Editing an antibody against an Actinomycetota nuclease

The target is a nuclease from Actinomycetota, or possibly one domain of it: MAKGRLWKRAVRLGFFAAVAYAFWRWLEQRQSDSTLTWEPQPLPFPPRPRAPDPWIEPDNGSCPTSHPVKAKLSSGIYHLTGGVNYERTTPDRCYLDPAAAERDGLRAAKR

The starting antibody Fv has heavy (H:) and light (L:) chains, each numbered sequentially, while target residues carry no prefix: VH: EVTLKESGPALVKPTQTLTLTCTFSGFPYPTPNMQEGWIRQPPGKALEWLANIFLNGKKFYNPSLKNRLTISKDTSKNQVVLTMTNMDPVDTATYYCARKTAEGFAVWGQGTMVTVSS VL: DIQMTQSPSSLSASVGDRVTITCLASEDIDDEIAWYQQKPGKAPKLLIYADDTLYSGVPSRFSGSGSGTDYTLTISSLQPEDFATYYCQQHNDDPVTFGGGTKVEIK

Predicted starting complex, target first:
């Protein structure tokens, strides 16, 4: 009958060890998550200059030198300064550069 | 890939209002110059442009029909709707929706025939 | 409004012929012309845009040329599948306008 008493103590010790191990593992995981949350943030960089708007509204049918690319949205065509039709084009938008116009799906005039 | 399909009545009585719906599927181009448009063709006759609508809701109409046309979009349903008032037998045509870009009208629906008669 | 005058209104041709179709714009359209092919009971198909640029998948026998107000679609060697009606269209300025069409028929 001595085996029964020893077996019951071994089962109880194994149960508490498993619970303690599971709880310790759970605490360990929570501490890892919390530790990551508490890591120091890098010092803030100076604010970056605001990127220029890719396009602006025309001023009375004209584009300023800051946004010289004239666009007609109905055709989907943009005109560059020095182009044959630049001066006679009444723009819907004034783009910063050709890349900005092309990102909006416009195409260069053939001239 | 974008596909377009027109839907609406095949028969309309004179003076009634025609409502046509263009349903598109596939991912639309994410560009502001993209337009959805309507073009009609009377039997045996030339194509006639009716209206375009931009992604941002800006609209253009055929000037000779401007007082009769309304174009709108329902982005939640991927639909563009054309309304044409005071229908007359001369408006009998196949009505197409089409997508316009800097390349022109590259994608067309199959068209829907609308007959205007009493 | 820019008027597009397309000529001829119809023509008859044989397989292998060179076919030329003309569009005259009422004002300079800065090469912003497109050409479409339409077969009976079908929607138009884009062939050429920006005067001379072939749309994707269009055979090289189709070509566009012109400038200012005068524009031409050429089919260098007509094939059986090319019998159709052809339309020009300008989109240089609003409103968008189409030509009256050219029907290409088998001789």

Every structure and outcome here is predicted by computation, and none has been measured.

What does H:Phe54→Leu + H:Lys100→Leu + L:Tyr49→Met do to the starting design, our first baseline? H:Phe54 rests against the target's Leu73, H:Lys100 hydrogen-bonds to the Ser74 backbone, and the framework residue L:Tyr49 lies against Arg107. The design comes out far behind in the prediction. It has no reliable pose, so the cause is uncertain, but losing aromatic surface and a hydrogen-bond donor together may be too much.

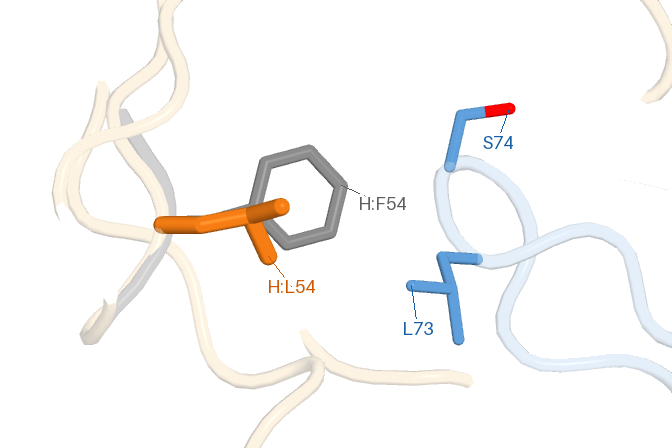
H:Phe54→Leu near Leu73 and Ser74, overlaid on the baseline pose, with the old side chain gray, the new one orange and target residues blue. Dashes in these pictures mark polar contacts in a single prediction; only those that persist from model to model count as bonds in the text.

How about H:Asn56→Lys + L:Tyr49→Trp + L:Ala50→Asp? H:Asn56 only grazes Arg93, L:Tyr49 meets Arg107, and the L:Ala50 backbone hydrogen-bonds to Lys110. This one falls behind the baseline. An aspartate near Lys110 might seem complementary, but the binding position is too uncertain for contacts to explain the result.

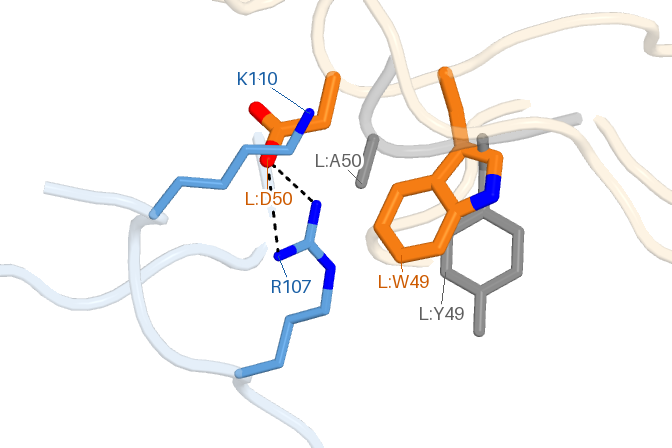
L:Ala50→Asp and L:Tyr49→Trp beside Arg107 and Lys110.

What happens with H:Ala102→Ser + L:Asn92→Trp + L:Asp93→Ser? H:Ala102, in CDR-H3, sits on Gly76 and bonds through its backbone to Arg107. In CDR-L3, the L:Asn92 backbone and an L:Asp93 salt bridge hold Lys72. The prediction is about level. H:Ser102 keeps alanine's contacts, and the tryptophan keeps the backbone bond while reaching His79, Asn85 and Arg88. That added packing may offset the lost salt bridge.

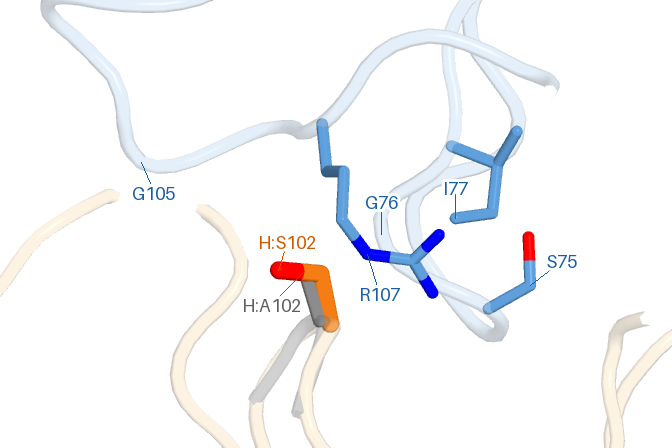
H:Ala102→Ser near Gly76, Gly105 and Arg107, with the baseline overlaid on the new pose.

Do the conservative edits H:Thr31→Ser + H:Gln35→Asn + L:Tyr49→Phe matter? In CDR-H1, H:Thr31 touches Asp104 and Gly105, and H:Gln35 bonds to the Ser74 backbone, while L:Tyr49 leans on Arg107. The design comes out behind. Phenylalanine still meets Arg107, but H:Ser31 hardly reaches Asp104, H:Asn35 has no stable contact, and H:Asn33 loses its bond to Gly105. The smaller heavy-chain residues probably lack the necessary reach.

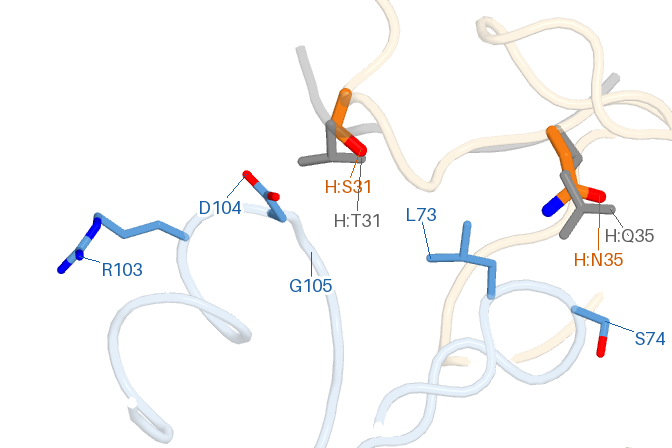
H:Thr31→Ser and H:Gln35→Asn with Ser74, Asp104 and Gly105.

Where does H:Pro32→Arg + H:Asn33→Thr + L:Ala50→Gln land? H:Pro32 lies against Asp104, H:Asn33 bonds to the Gly105 backbone, and the L:Ala50 backbone bonds to Lys110. It lands behind in the prediction. H:Arg32 stays on Asp104, H:Thr33 bonds to that residue's backbone and touches Leu106, and L:Gln50 engages Arg107 and Lys110, though H:Thr31 leaves Asp104. These contacts don't readily explain the decline, but losing proline's rigidity may contribute.

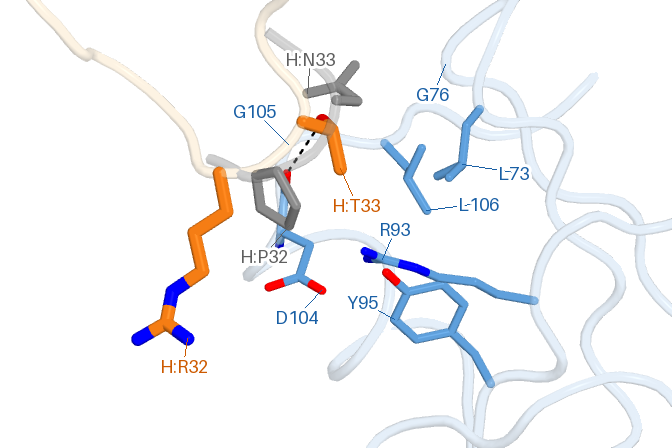
H:Asn33→Thr and H:Pro32→Arg among Leu73, Asp104, Gly105 and Leu106.

What comes of H:Ala102→Met + L:Glu32→Ser + L:Asp93→Ser? The alanine contacts Gly76 and Arg107, L:Glu32 touches Ile77 and pairs with Arg107, and L:Asp93 pairs with Lys72. The prediction hardly moves. Those salt bridges go, as do the H:Asn33 bond to Gly105 and the backbone bond to Arg107. In possible compensation, methionine packs against Gly76 and Arg107, L:Ser93 hydrogen-bonds to Lys72, and CDR-H1 gains contact with Leu73 and Arg93.

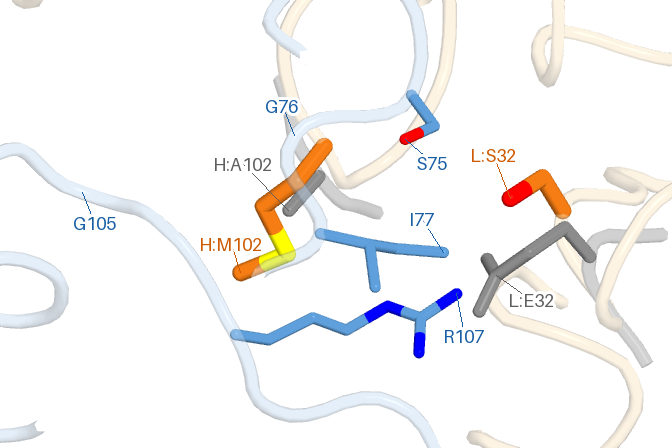
H:Ala102→Met and L:Glu32→Ser around Gly76, Ile77 and Arg107.

How does L:Asp31→Ser + L:Tyr49→Ile + L:Ala50→Gly fare? L:Asp31 brushes Lys110 and Arg111, L:Tyr49 rests on Arg107, and the L:Ala50 backbone bonds to Lys110. The prediction puts it far behind. No dependable pose emerges, though replacing a flat ring with a branched side chain next to a flexible glycine could unsettle the start of CDR-L2.

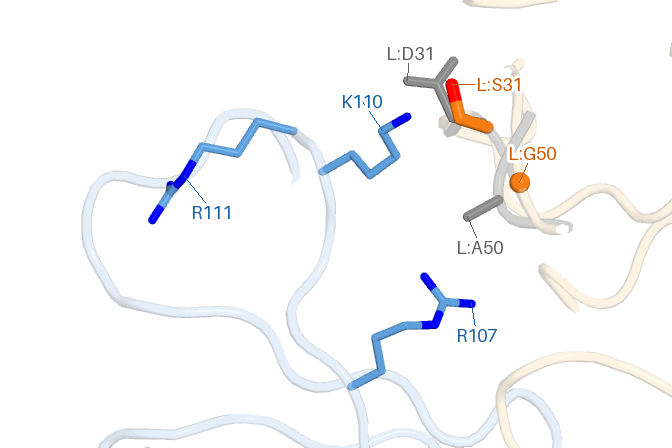
L:Asp31→Ser and L:Ala50→Gly near Arg107, Lys110 and Arg111, overlaid on the baseline pose.

And H:Pro32→Asn + L:Tyr49→Arg + L:Ala50→Gly? The original residues contact Asp104, Arg107 and Lys110, respectively. This design comes out behind, also without a trustworthy pose. A new arginine facing Arg107 could be repelled, and the other edits could loosen their loops, but these effects can't be separated.

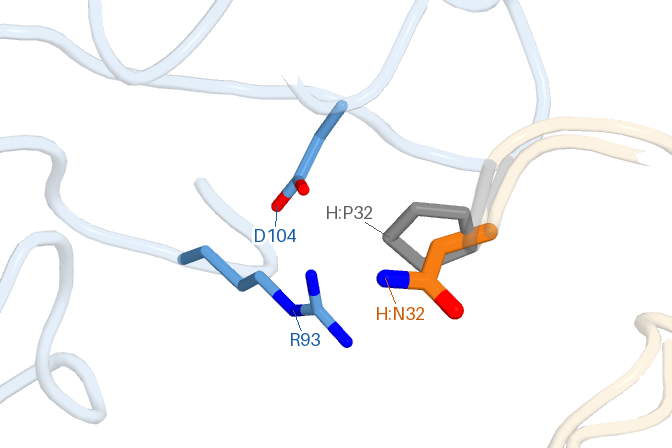
H:Pro32→Asn beside Arg93 and Asp104.

Does H:Asn33→Leu + H:Lys58→Arg + L:Asp30→Gly change anything? H:Asn33 bonds to the Gly105 backbone, H:Lys58 forms a salt bridge with Asp92, and L:Asp30 hydrogen-bonds to Asn85. The result is roughly a tie. Leucine settles against Leu73, Asp104 and Leu106, and arginine keeps the salt bridge while touching Leu73. The light chain's weakened contacts with Asn85 and Lys72 may cancel those gains.

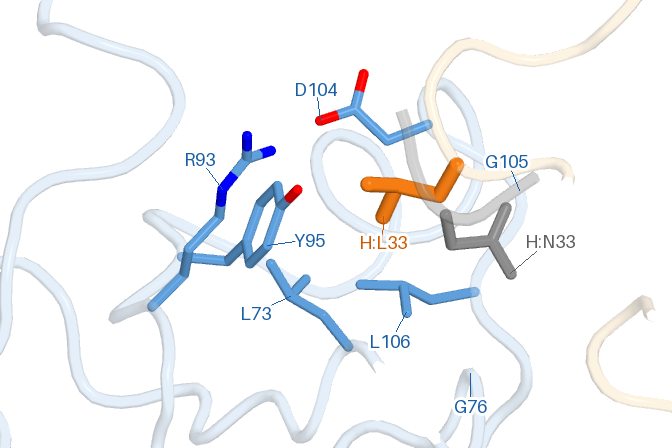
H:Asn33→Leu among Leu73, Asp104, Gly105 and Leu106.

What about H:Asn33→Val + H:Ala102→Ser + H:Glu103→Ile? H:Asn33 bonds to Gly105, H:Ala102 meets Gly76 and Arg107, and H:Glu103 has no lasting contact. The design comes out ahead in the prediction and becomes the baseline. Valine fits against Gly76, Gly105 and Leu106, serine preserves alanine's contacts, and isoleucine just skims Arg107. A compact nonpolar group plausibly suits this patch, where glycines leave the target backbone accessible, although valine's share of the gain isn't isolated.

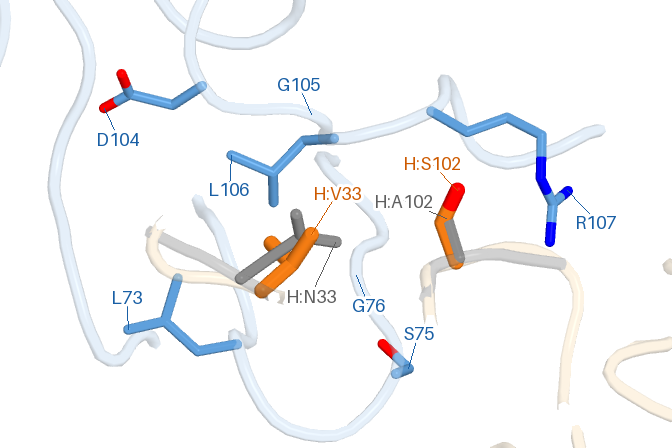
H:Asn33→Val and H:Ala102→Ser with Gly76, Gly105, Leu106 and Arg107.

What follows from H:Phe60→Leu + L:His91→Asn + L:Asn92→Trp? In this baseline, H:Phe60 has no stable contact, L:His91 only brushes Ser74, Ser75 and Arg107, and the L:Asn92 backbone bonds to Lys72. The prediction places the design ahead, so these edits join the baseline. L:Asn91 hydrogen-bonds to the Ser75 backbone, L:Trp92 spreads over His79, Asn85 and Arg88, and H:Leu60 grazes Ser74. The same tryptophan appeared in a level design, so its broad ring may help only in the right company, or the new bond may matter more.

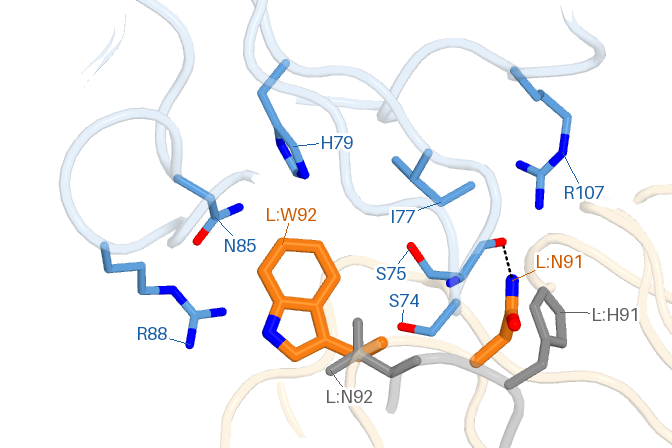
L:Asn92→Trp and L:His91→Asn with Ser75, His79, Asn85 and Arg88.

How does H:Ser102→Gln + L:Asp28→Glu + L:Asp94→Thr compare? H:Ser102 sits on Gly76 and now bonds to both Gly105 and Arg107, the L:Asp28 backbone bonds to Arg88, and L:Asp94 bonds to Ser74. It comes out about even. Glutamine keeps serine's bonds and adds packing against Gly105 and Arg107, but the edited light-chain residues lose their bonds and L:Asp93 loses its salt bridge. Gains and losses seem to balance.

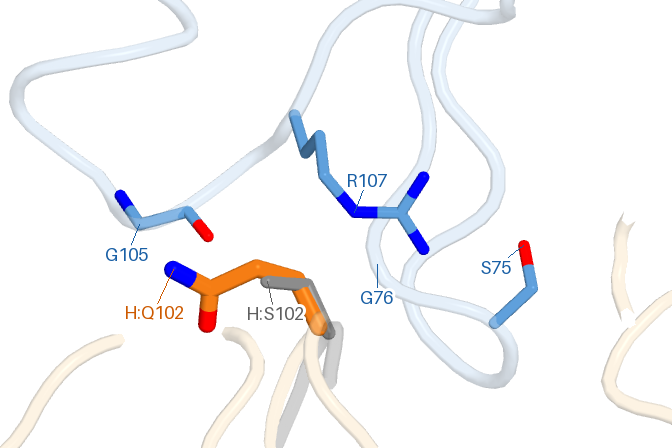
H:Ser102→Gln beside Ser75, Gly76, Gly105 and Arg107.

What is the effect of L:Tyr49→His + L:Asp52→Ser + L:Asp93→Lys? The tyrosine lies against Arg107, and the aspartates pair with Lys110 and Lys72, respectively. The prediction is essentially unchanged. The new residues make little or no contact, but L:Asp31 picks up Lys110 and H:Ser102 closes against Arg107, which suggests that neighbors can cover for them.

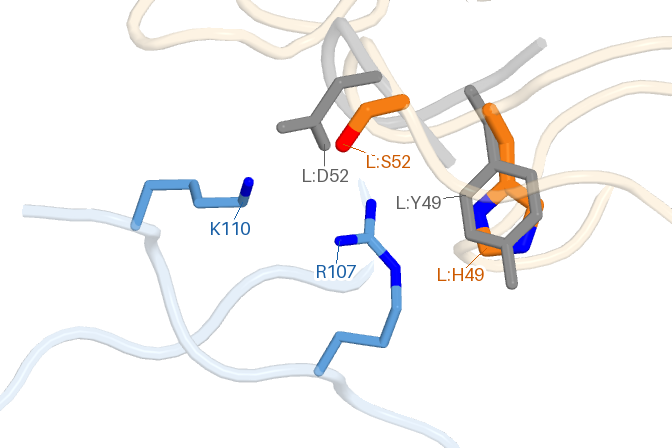
L:Tyr49→His and L:Asp52→Ser near Arg107 and Lys110.

Where does H:Leu60→Val + H:Ser102→Gly + L:Tyr49→Trp end up? H:Leu60 grazes Ser74, H:Ser102 engages Gly76, Gly105 and Arg107, and L:Tyr49 rests on Arg107. It ends up behind the baseline. Tryptophan still meets Arg107, but glycine retains only the backbone bond to that residue, and both H:Val60 and L:Asp94 give up interactions with Ser74. Losing the side chain at H:102 is a likely contributor, since every other residue tried there packs against Gly76.

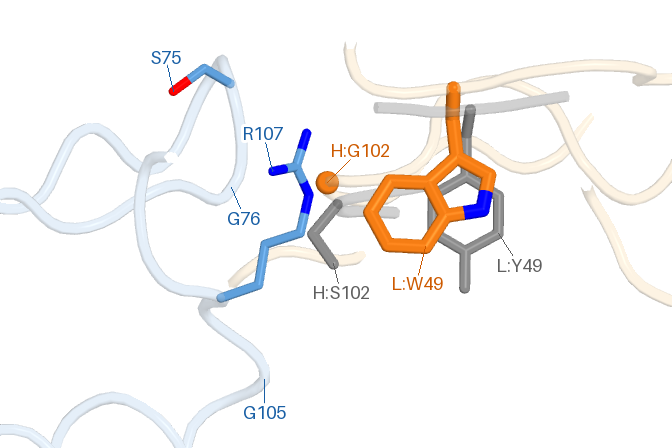
H:Ser102→Gly and L:Tyr49→Trp with Gly76, Gly105 and Arg107.

What does H:Pro28→Val + H:Met34→Ile + L:Thr53→Asp do? None of the original residues touches the target consistently. This design comes out ahead in the prediction and takes over as the baseline. L:Asp53, in CDR-L2, joins L:Asp52 in pairing with Lys110, although L:Asp30 lets go of Arg111. The added charge pairing is the most direct explanation. The edited heavy-chain residues still make no stable contact, but they may adjust CDR-H1, where H:Pro32 now reaches Leu73.

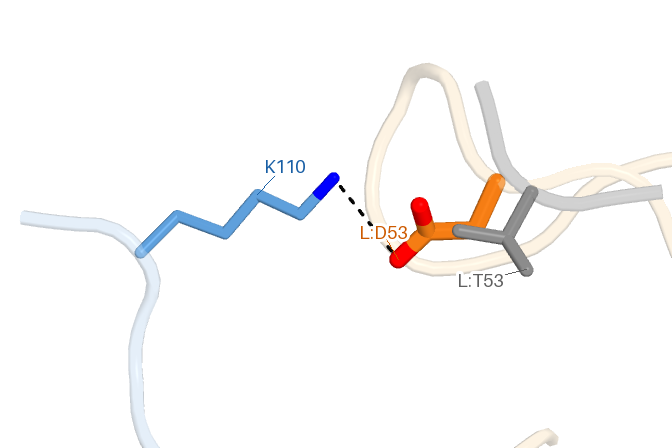
L:Thr53→Asp beside Lys110.

How does the prediction respond to L:Glu32→Gln + L:Asp52→Ser + L:Asp93→Leu? L:Glu32 touches Ile77 and pairs with Arg107, L:Asp52 pairs with Lys110, and L:Asp93 by now scarcely reaches Lys72. It stays about level, and the baseline stands. Glutamine keeps the Ile77 contact and hydrogen-bonds to Arg107, the serine and leucine have no stable partners, and L:Asp28 switches from Arg88 to Arg111. With L:Asp53 still available to Lys110, some of the negative charge appears dispensable.

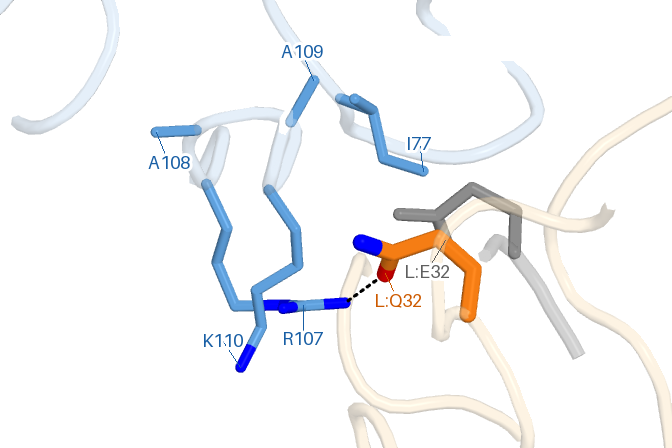
L:Glu32→Gln near Ile77, Arg107 and Lys110.

The best design overall carries H:Pro28→Val + H:Asn33→Val + H:Met34→Ile + H:Phe60→Leu + H:Ala102→Ser + H:Glu103→Ile + L:Thr53→Asp + L:His91→Asn + L:Asn92→Trp. It comes out far ahead of the start in the prediction, with a confidently modelled interface.

Its sequence is: VH: EVTLKESGPALVKPTQTLTLTCTFSGFVYPTPVIQEGWIRQPPGKALEWLANIFLNGKKLYNPSLKNRLTISKDTSKNQVVLTMTNMDPVDTATYYCARKTSIGFAVWGQGTMVTVSS VL: DIQMTQSPSSLSASVGDRVTITCLASEDIDDEIAWYQQKPGKAPKLLIYADDDLYSGVPSRFSGSGSGTDYTLTISSLQPEDFATYYCQQNWDDPVTFGGGTKVEIK

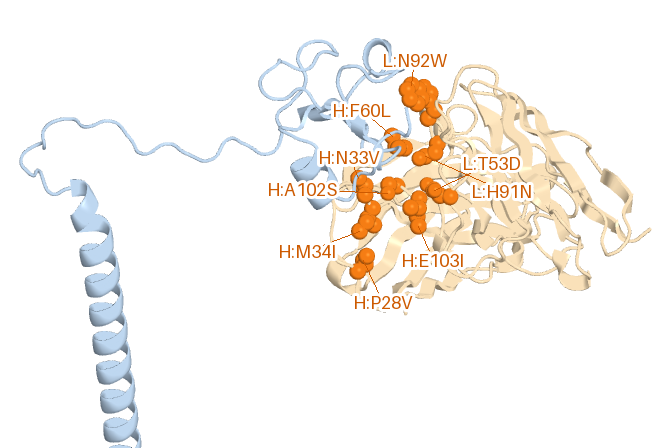
The whole final complex, with the target pale blue, the binder pale orange and side chains that differ from the start as orange spheres.

So what does this target want from a binder? Because the edits come in groups, lessons about single positions are inferences. On the heavy chain, the predictions favor nonpolar packing, with proline at H:32 and phenylalanine at H:54 against Leu73, and a compact valine at H:33 against Gly76, Gly105 and Leu106. They also favor polar side chains that reach the target's backbone: H:Gln35 and H:Lys100 to Ser74, H:Ser102 to Gly105, and L:Asn91 to Ser75. Larger residues are tolerated at H:102.

On the light chain, the predictions favor an acidic surface facing the target's basic residues, with L:Asp28 near Arg88, L:Glu32 near Arg107, and L:Asp52 and L:Asp53 near Lys110, alongside a broad tryptophan at L:92. Individual salt bridges look negotiable, since designs without the acid at L:32, L:52 or L:93 hold level.

The predictions argue against glycine at H:102, trimming H:Thr31 and H:Gln35 together, and replacing H:Pro32 or L:Ala50. Tyrosine is the safest choice at L:49, where only the design with histidine keeps pace. Extra contacts alone are a poor guide, as several designs gain them without coming out ahead.